Client: This site on a Mycobacteriales pyridoxamine 5'-phosphate oxidase N-terminal domain-containing protein mixes positively charged arginines and lysines with aromatic rings and prolines. How does a 72-residue minibinder suit both charged and nonpolar surfaces?

The target is: MSETVGAIAESTYVMLTTYRKNGTAVPTPLWAARDGDDLVMWTVGDSWKVKRLRRDNRVLVQTCDARGKKTSGPEVAGIGEVIDDSSRAADLIVKKYGILGRLTVWGSRIRRGADATVEIRVRDVV

The starting binder is: QITLKEIVEAFILDIDEDMDAKFNIPSALINGDDLSVGDDDDDDDDHYDKKTLKKYIKLYLFFEYLLFILDQ

The predicted pose of the binder on its target:
Amino acid sequence: MSETVGAIAESTYVMLTTYRKNGTAVPTPLWAARDGDDLVMWTVGDSWKVKRLRRDNRVLVQTCDARGKKTSGPEVAGIGEVIDDSSRAADLIVKKYGILGRLTVWGSRIRRGADATVEIRVRDVV
Amino acid sequence: QITLKEIVEAFILDIDEDMDAKFNIPSALINGDDLSVGDDDDDDDDHYDKKTLKKYIKLYLFFEYLLFILDQ
Repeated sequence: MSETVGAIAESTYVMLTTYRKNGTAVPTPLWAARDGDDLVMWTVGDSWKVKRLRRDNRVLVQTCDARGKKTSGPEVAGIGEVIDDSSRAADLIVKKYGILGRLTVWGSRIRRGADATVEIRVRDVV
Repeated sequence: QITLKEIVEAFILDIDEDMDAKFNIPSALINGDDLSVGDDDDDDDDHYDKKTLKKYIKLYLFFEYLLFILDQ
């Protein structure tokens, strides 16, 4: 059974790997949600993971714990797109994570501003 | 219902978001006092407030400790 980025997206926490200019892999644990065949994440736009992703859109995704210290299951390659309008991602996170998702999105809007977040949308390589 | 573990995990992720945004530190590399501040080849001007960073690291480690207790 092959795993897709959409299947990985059903995990509670997903490790998103992005790459520095020199090729060094940088892992970041994030909440994720499935949107059809895609994996969707909601994150701060003015952040290093997003800067790396705008330069190099190759990613790996893998199920992990909240700290990103333990991983399980297959590591799946994908292509990540940054979408400045984060409203769809926020809605998916609220739907999946319930009240914690709502409080996190609401708290982020208060602390950082509504325009501070972006969507990362990951699709399978092929 | 929401469990205390889920609350602590949500705080851990939210702190990690700020640490990546402000200091380029992936949470997976945090090891108590043995901290490696990330350096991205695209940014030669990496200015940050070390006092603020230490506050975030202490907060992250506190919630990590709580999660350890809750996993018992």

Consultant: We can compare each mutant with the best design so far, the baseline. All structures and binding changes here are computed predictions, not laboratory measurements.

Client: Is A10V/D39E in the binder deleterious to binding?

Consultant: Yes, it is predicted to be severely deleterious. Binder A10, in the first helix, sits against target W31, while loop residue D39 only grazes target R20. The mutant has no reliable pose. Branched valine may crowd the tryptophan, but neither mutation is tested alone.

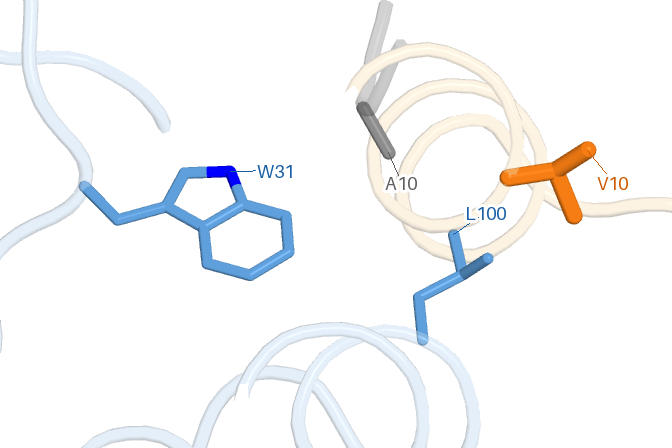
A10V laid onto the earlier pose near target W31 and L100, with the old side chain gray, the new orange and target residues blue. The close-ups each come from a single predicted structure, whose polar contacts are dashed; the discussion ignores those that don't recur across predictions.

Client: Does E9M/E17W/N24W/I30Y bind more tightly than the baseline?

Consultant: No; predicted binding is far weaker. Binder E17 hydrogen-bonds to target T43 and the V44 backbone and forms a salt bridge with K49. Binder E9, N24 and the I30 backbone hydrogen-bond to target Y13, R52 and K69, respectively. The mutant cannot be placed with confidence, perhaps because bulky, largely nonpolar groups disrupt this network.

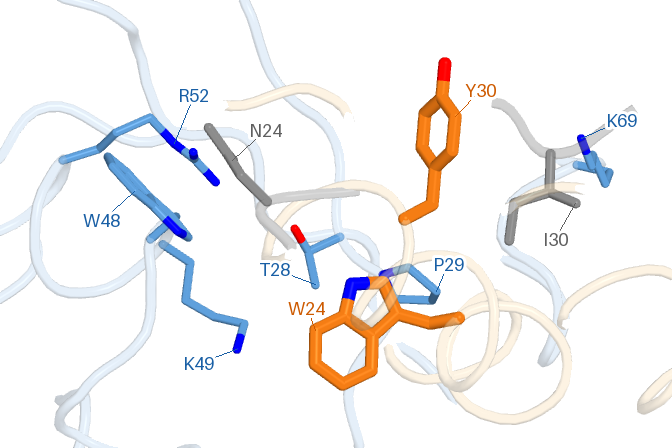
N24W/I30Y laid onto the earlier pose, with target W48, R52 and K69.

Client: Is the interaction likely to be reinforced by D39G/E64S?

Consultant: Yes, reinforcement is predicted, and this becomes the baseline. Binder position 64, in the second helix, gives up its salt bridge to target R67 but keeps touching it, and position 39 still skims target R20. Binder I12 and L29 gain contact with target R67 and P27, respectively, while binder D20 loses its bridge to target R52. Smaller residues may let the binder settle differently.

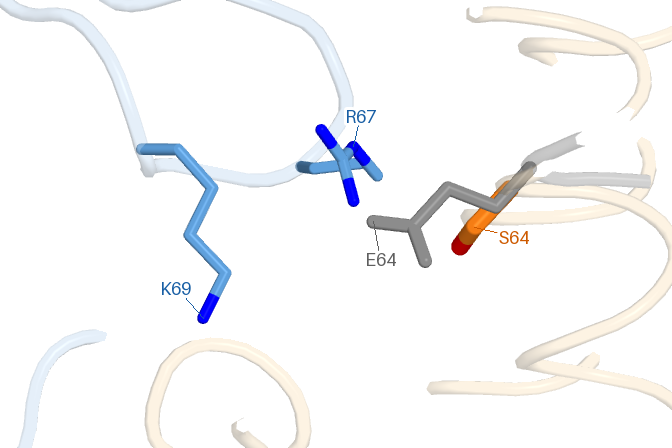
E64S beside target R67 and K69.

Client: Does E9I/E17H harm binding?

Consultant: Yes, the predicted harm is large, and no dependable pose emerges. Isoleucine cannot reproduce binder E9's hydrogen bond to target Y13, and histidine lacks the negative charge that binder E17 offers target K49. Either loss could be responsible.

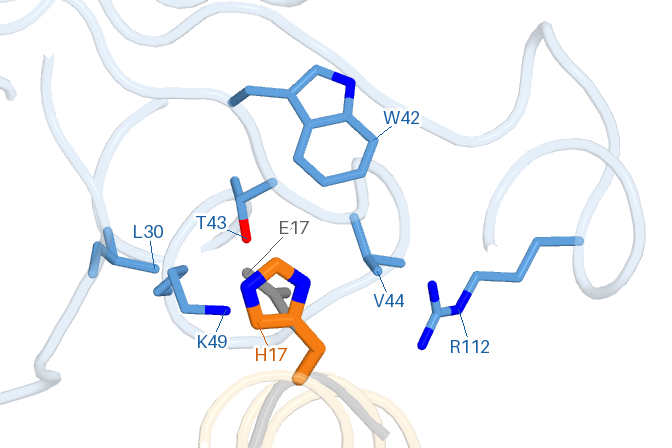
E17H with target T43, V44 and K49.

Client: Does D16I/N24G/N31D/F68D bind more tightly?

Consultant: Yes, tighter binding is predicted, and all four mutations carry forward. Binder I16 rests against target P29, which aspartate hardly reached, and binder D68 bridges to target R67, where phenylalanine had no stable contact. Binder G24 loses the hydrogen bond to target R52 and most contact with W48, while position 31 stays unengaged. Hydrocarbon against proline and acid against arginine plausibly outweigh the losses, though their contributions cannot be separated.

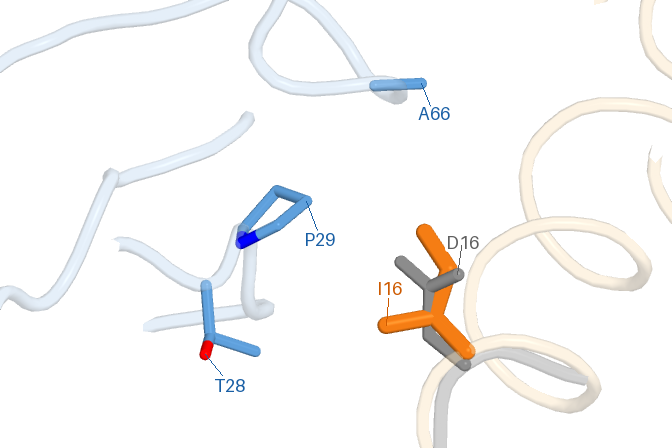
D16I near target T28, P29 and A66.

Client: Is E6Q/G24N/S27A/S64E likely to strengthen the interaction?

Consultant: No, it is expected to undermine it greatly. Binder E64 trades serine's hydrogen bonds to target R67 for a salt bridge, and binder N24 again lies against target W48. Binder Q6 and A27 only brush target L100 and P29. The two reversions are plausible suspects, but the contacts do not explain so large a drop.

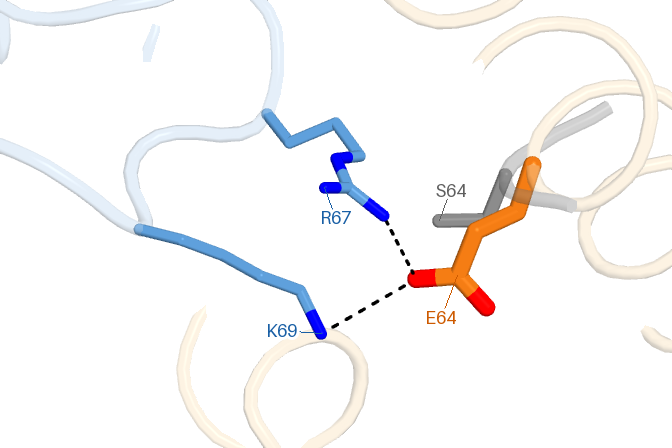
S64E beside target R67 and K69.

Client: Is I12N/E17Y/G39I/D42E deleterious?

Consultant: Yes, strongly so in the prediction. Binder Y17 lies against target L30 and W42 and finds new backbone hydrogen bonds, but abandons target T43, V44 and K49. Binder N12 largely lets go of target R67, while positions 39 and 42 add little. The new aromatic contacts apparently fail to repay what is lost.

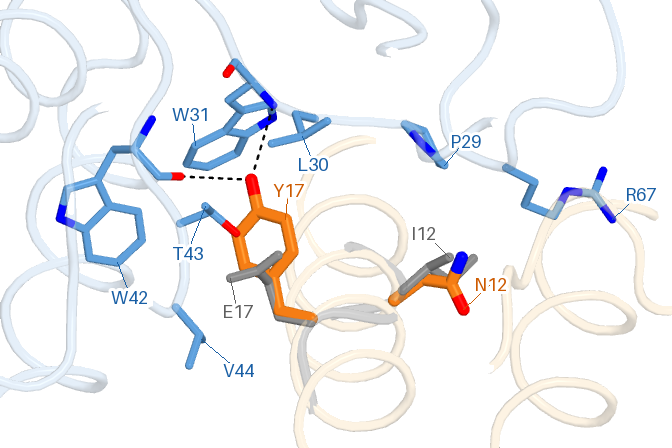
E17Y/I12N with target L30, W42, T43 and R67.

Client: Does A10S/D20P hold the target more tightly?

Consultant: No; computed binding is much weaker, with no trustworthy pose. Binder D20 touches target S47 and W48 and engages both the backbone and the charge of K49. Proline removes that carboxylate and may distort the helix, while serine puts a hydroxyl where binder A10 meets target W31.

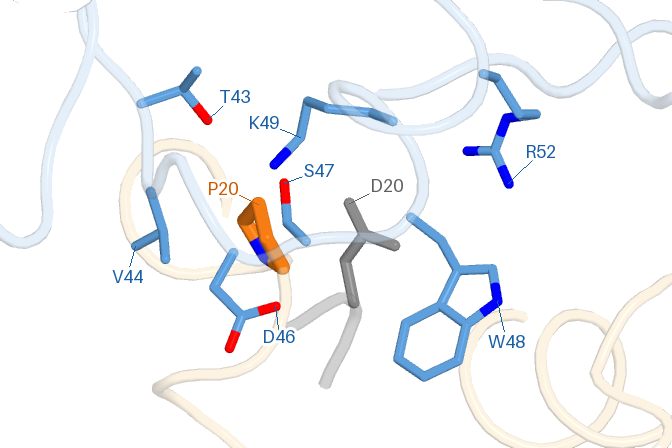
D20P laid onto the earlier pose, with target S47, W48 and K49.

Client: Is the interaction reinforced by I7L/D42T?

Consultant: No, it is predicted to stay much as it is, so the baseline stands. Binder position 7 grazes target L100 either way. Binder position 42 exchanges contact with target K21 for a faint touch on W48, suggesting that this loop acid is dispensable.

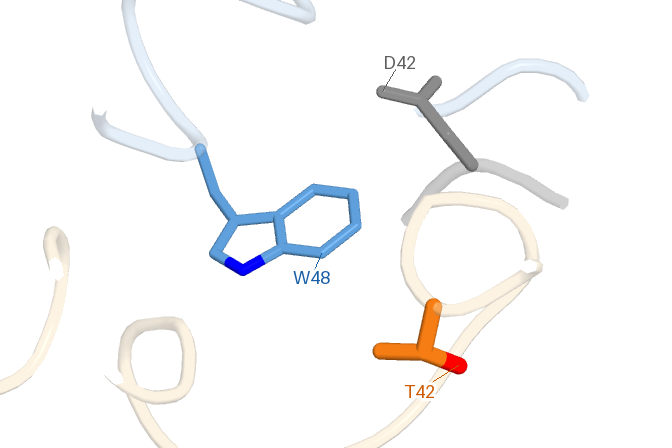
D42T near target W48, with the old binder laid onto the new pose.

Client: Does I12E/D18W/D20H/D42E impair binding?

Consultant: Yes, predicted binding falls sharply, and the pose is uncertain. The mutations remove the charges that pair binder D18 with target R111 and R112, and binder D20 with target K49. They also alter binder I12 against target R67 and binder D42 against target K21. Losing two helix acids is a plausible cause, though neither is isolated.

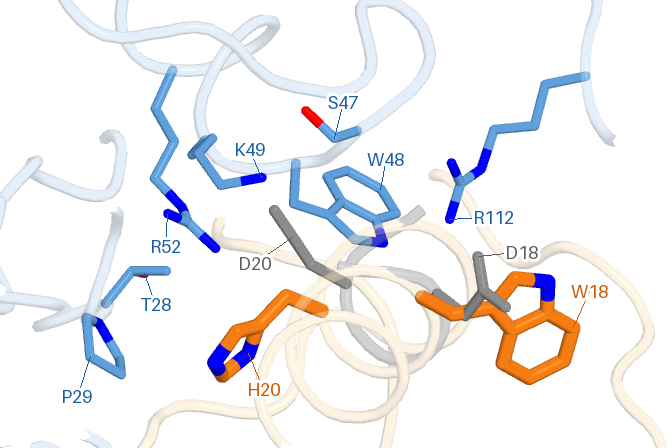
D20H/D18W with target W48, K49 and R112.

Client: Does I7T/D18E bind more tightly than the baseline?

Consultant: No, modelled binding is essentially unchanged, and neither mutation is kept. Binder E18 retains the bridge to target R112 but not R111, and binder T7 still skims target L100. Binder A10 and E17 gain contact with target L100 and V44. One bridge at binder position 18 may suffice.

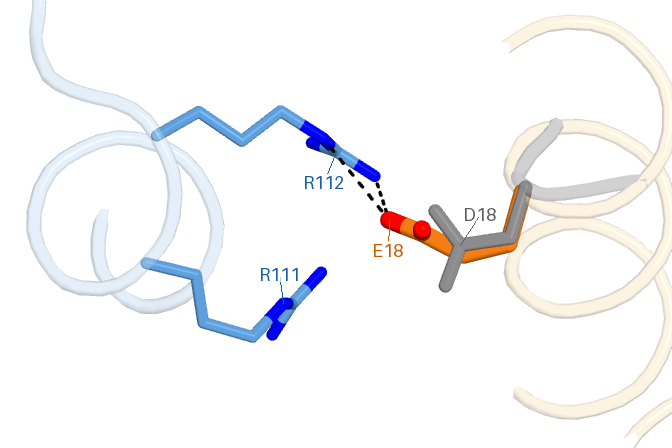
D18E with target R111 and R112.

Client: Is S27A/L29D likely to reinforce the interaction?

Consultant: Yes, a gain is predicted, making this the baseline. Neither old residue has a steady partner, but binder A27 now nestles against target P29. Binder D29 remains unpaired, while nearby D31 gains a bridge to target K69 and binder S64 loses a hydrogen bond to target R67. The loop may sit better with a methyl group facing proline and more negative charge near this basic surface.

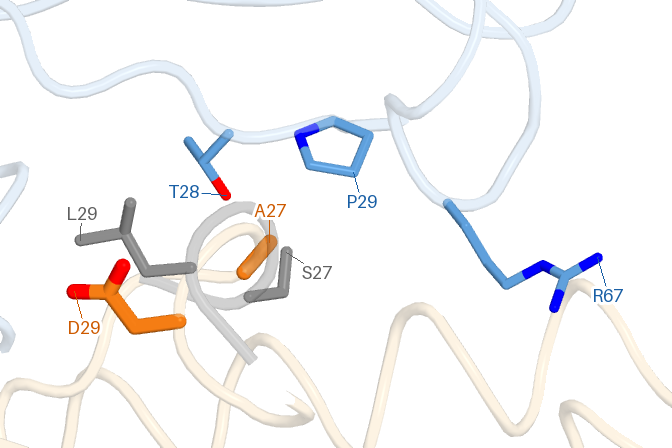
S27A/L29D near target T28, P29 and R67.

Client: Is F11I/G38Q deleterious?

Consultant: No, it is predicted to be neutral, and the baseline stays. Binder position 11 has no lasting target contact either way, and position 38 loses only a glancing touch on target W48, so little seems to be at stake.

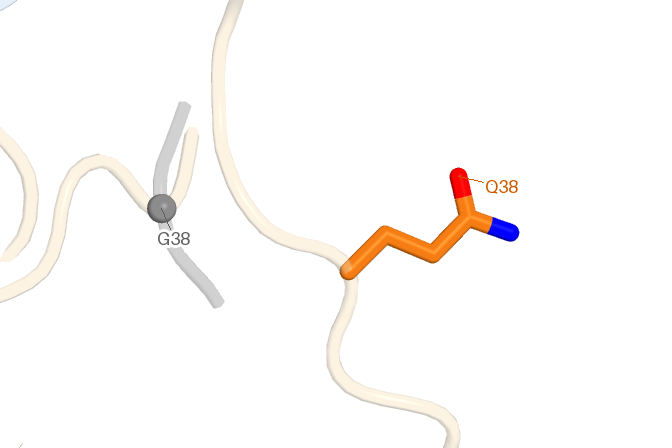
G38Q, with the old binder laid onto the new pose and no target residue close enough to draw.

Client: Does A28E/D46I bind more tightly?

Consultant: No, expected binding is about the same, so it is not adopted. Binder positions 28 and 46, previously unengaged, meet target P27 and W48, and binder D44 bridges to target K51. Binder A27 loses target P29, however, which may offset those gains.

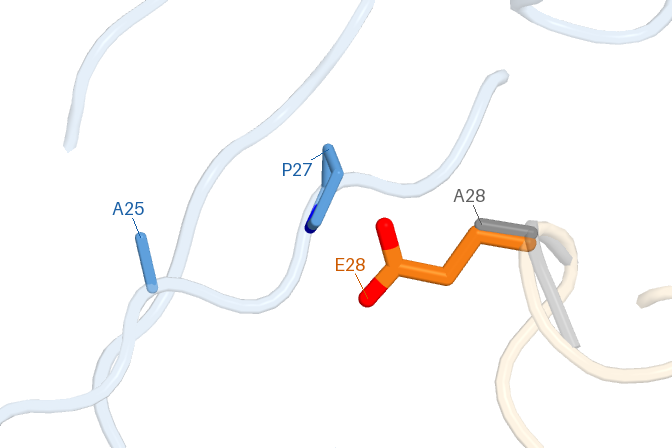
A28E beside target A25 and P27.

Client: Is the interaction strengthened by E9F/L13F/A27S/D31E?

Consultant: No, it is predicted to be badly undermined. Binder F9 touches target Y13 without glutamate's hydrogen bond. Binder L13 fits among target Y13, P29 and W31, whereas phenylalanine keeps W31 and shifts toward L30, W42 and T104. Binder I16 and S27 also slip from target P29, although binder E31 bridges to target R67 as well as K69. The larger rings may displace the helix.

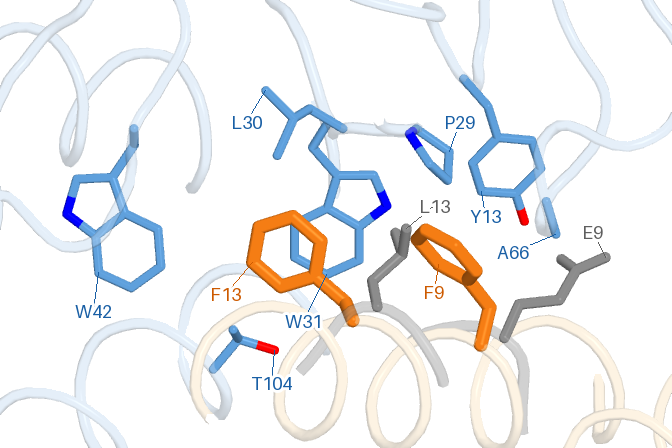
L13F/E9F with target Y13, P29, W31 and W42.

Client: Does A28E/H47E hurt binding?

Consultant: No, the computed effect is neutral, leaving the baseline in place. Binder E28 again reaches target P27, and binder D41 meets target W48, while binder position 47 remains unengaged. These added loop contacts appear to be worth little.

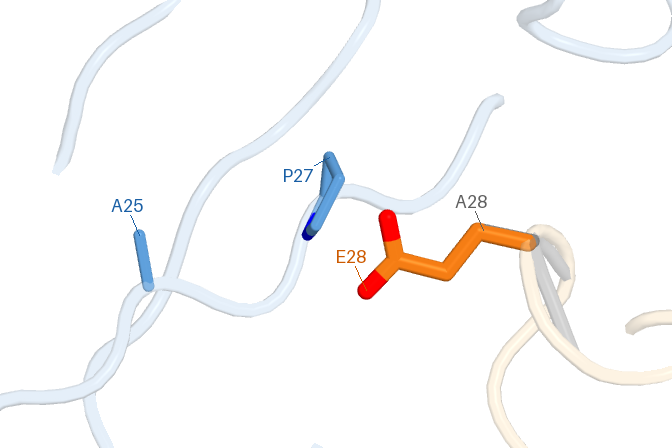
A28E with target A25 and P27.

Client: Does D14N/I30L bind more tightly?

Consultant: No, predicted binding hardly changes, and the baseline holds. Binder N14 loses aspartate's bridges to target R111 and R112 and merely grazes T104, while binder position 30 has no steady partner before or after. Binder D18, which pairs with the same arginines, may cover the loss.

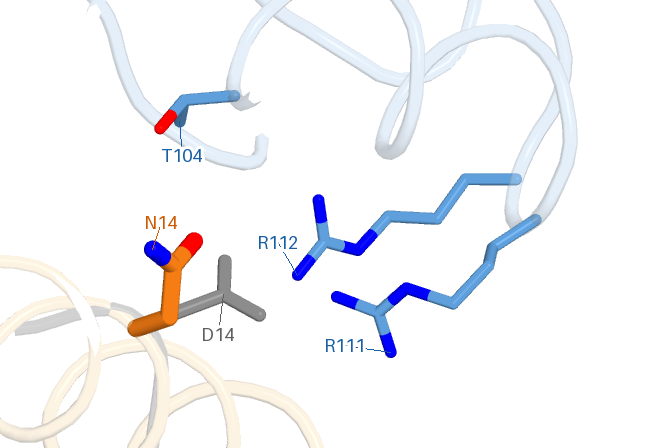
D14N near target T104, R111 and R112.

Client: Which design comes out best overall?

Consultant: The one carrying D16I/N24G/S27A/L29D/N31D/D39G/E64S/F68D. It is predicted to bind far better than the start, with a confidently modelled interface.

Its sequence is: QITLKEIVEAFILDIIEDMDAKFGIPAADIDGDDLSVGGDDDDDDDHYDKKTLKKYIKLYLFFSYLLDILDQ

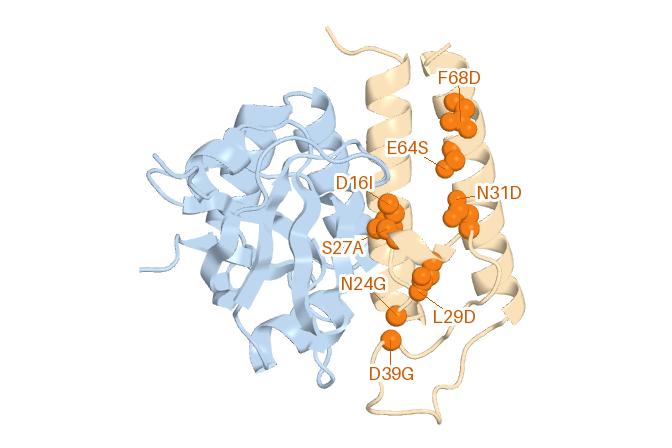
The whole final complex, with the target pale blue, the binder pale orange and side chains that differ from the start as orange spheres.

Client: What does this target want from a binder?

Consultant: The predictions favor a first helix that combines well-placed acids with modest nonpolar side chains. Binder E9 hydrogen-bonds to target Y13, while binder E17 and D20 engage target K49 and nearby backbone. Binder A10, L13 and I16 cover the target patch of Y13, P29 and W31, joined by A27 from the binder's loop.

Around target R67, the favored binder combination is nonpolar I12 and L67, small S64 and acidic D68. Binder D31 pairs with target K69, and binder D40 with target R20, R52 and R55. Binder D14 and D18 face target R111 and R112, though the charge at 14 looks dispensable while D18 remains.

The predictions disfavor mutants that replace the acids at binder positions 9, 17 or 20, enlarge A10 or L13, or make I12 polar, although each warning rests on combined mutations. They also give little reason to chase contacts for their own sake, since an extra loop contact or salt bridge often brings no predicted gain.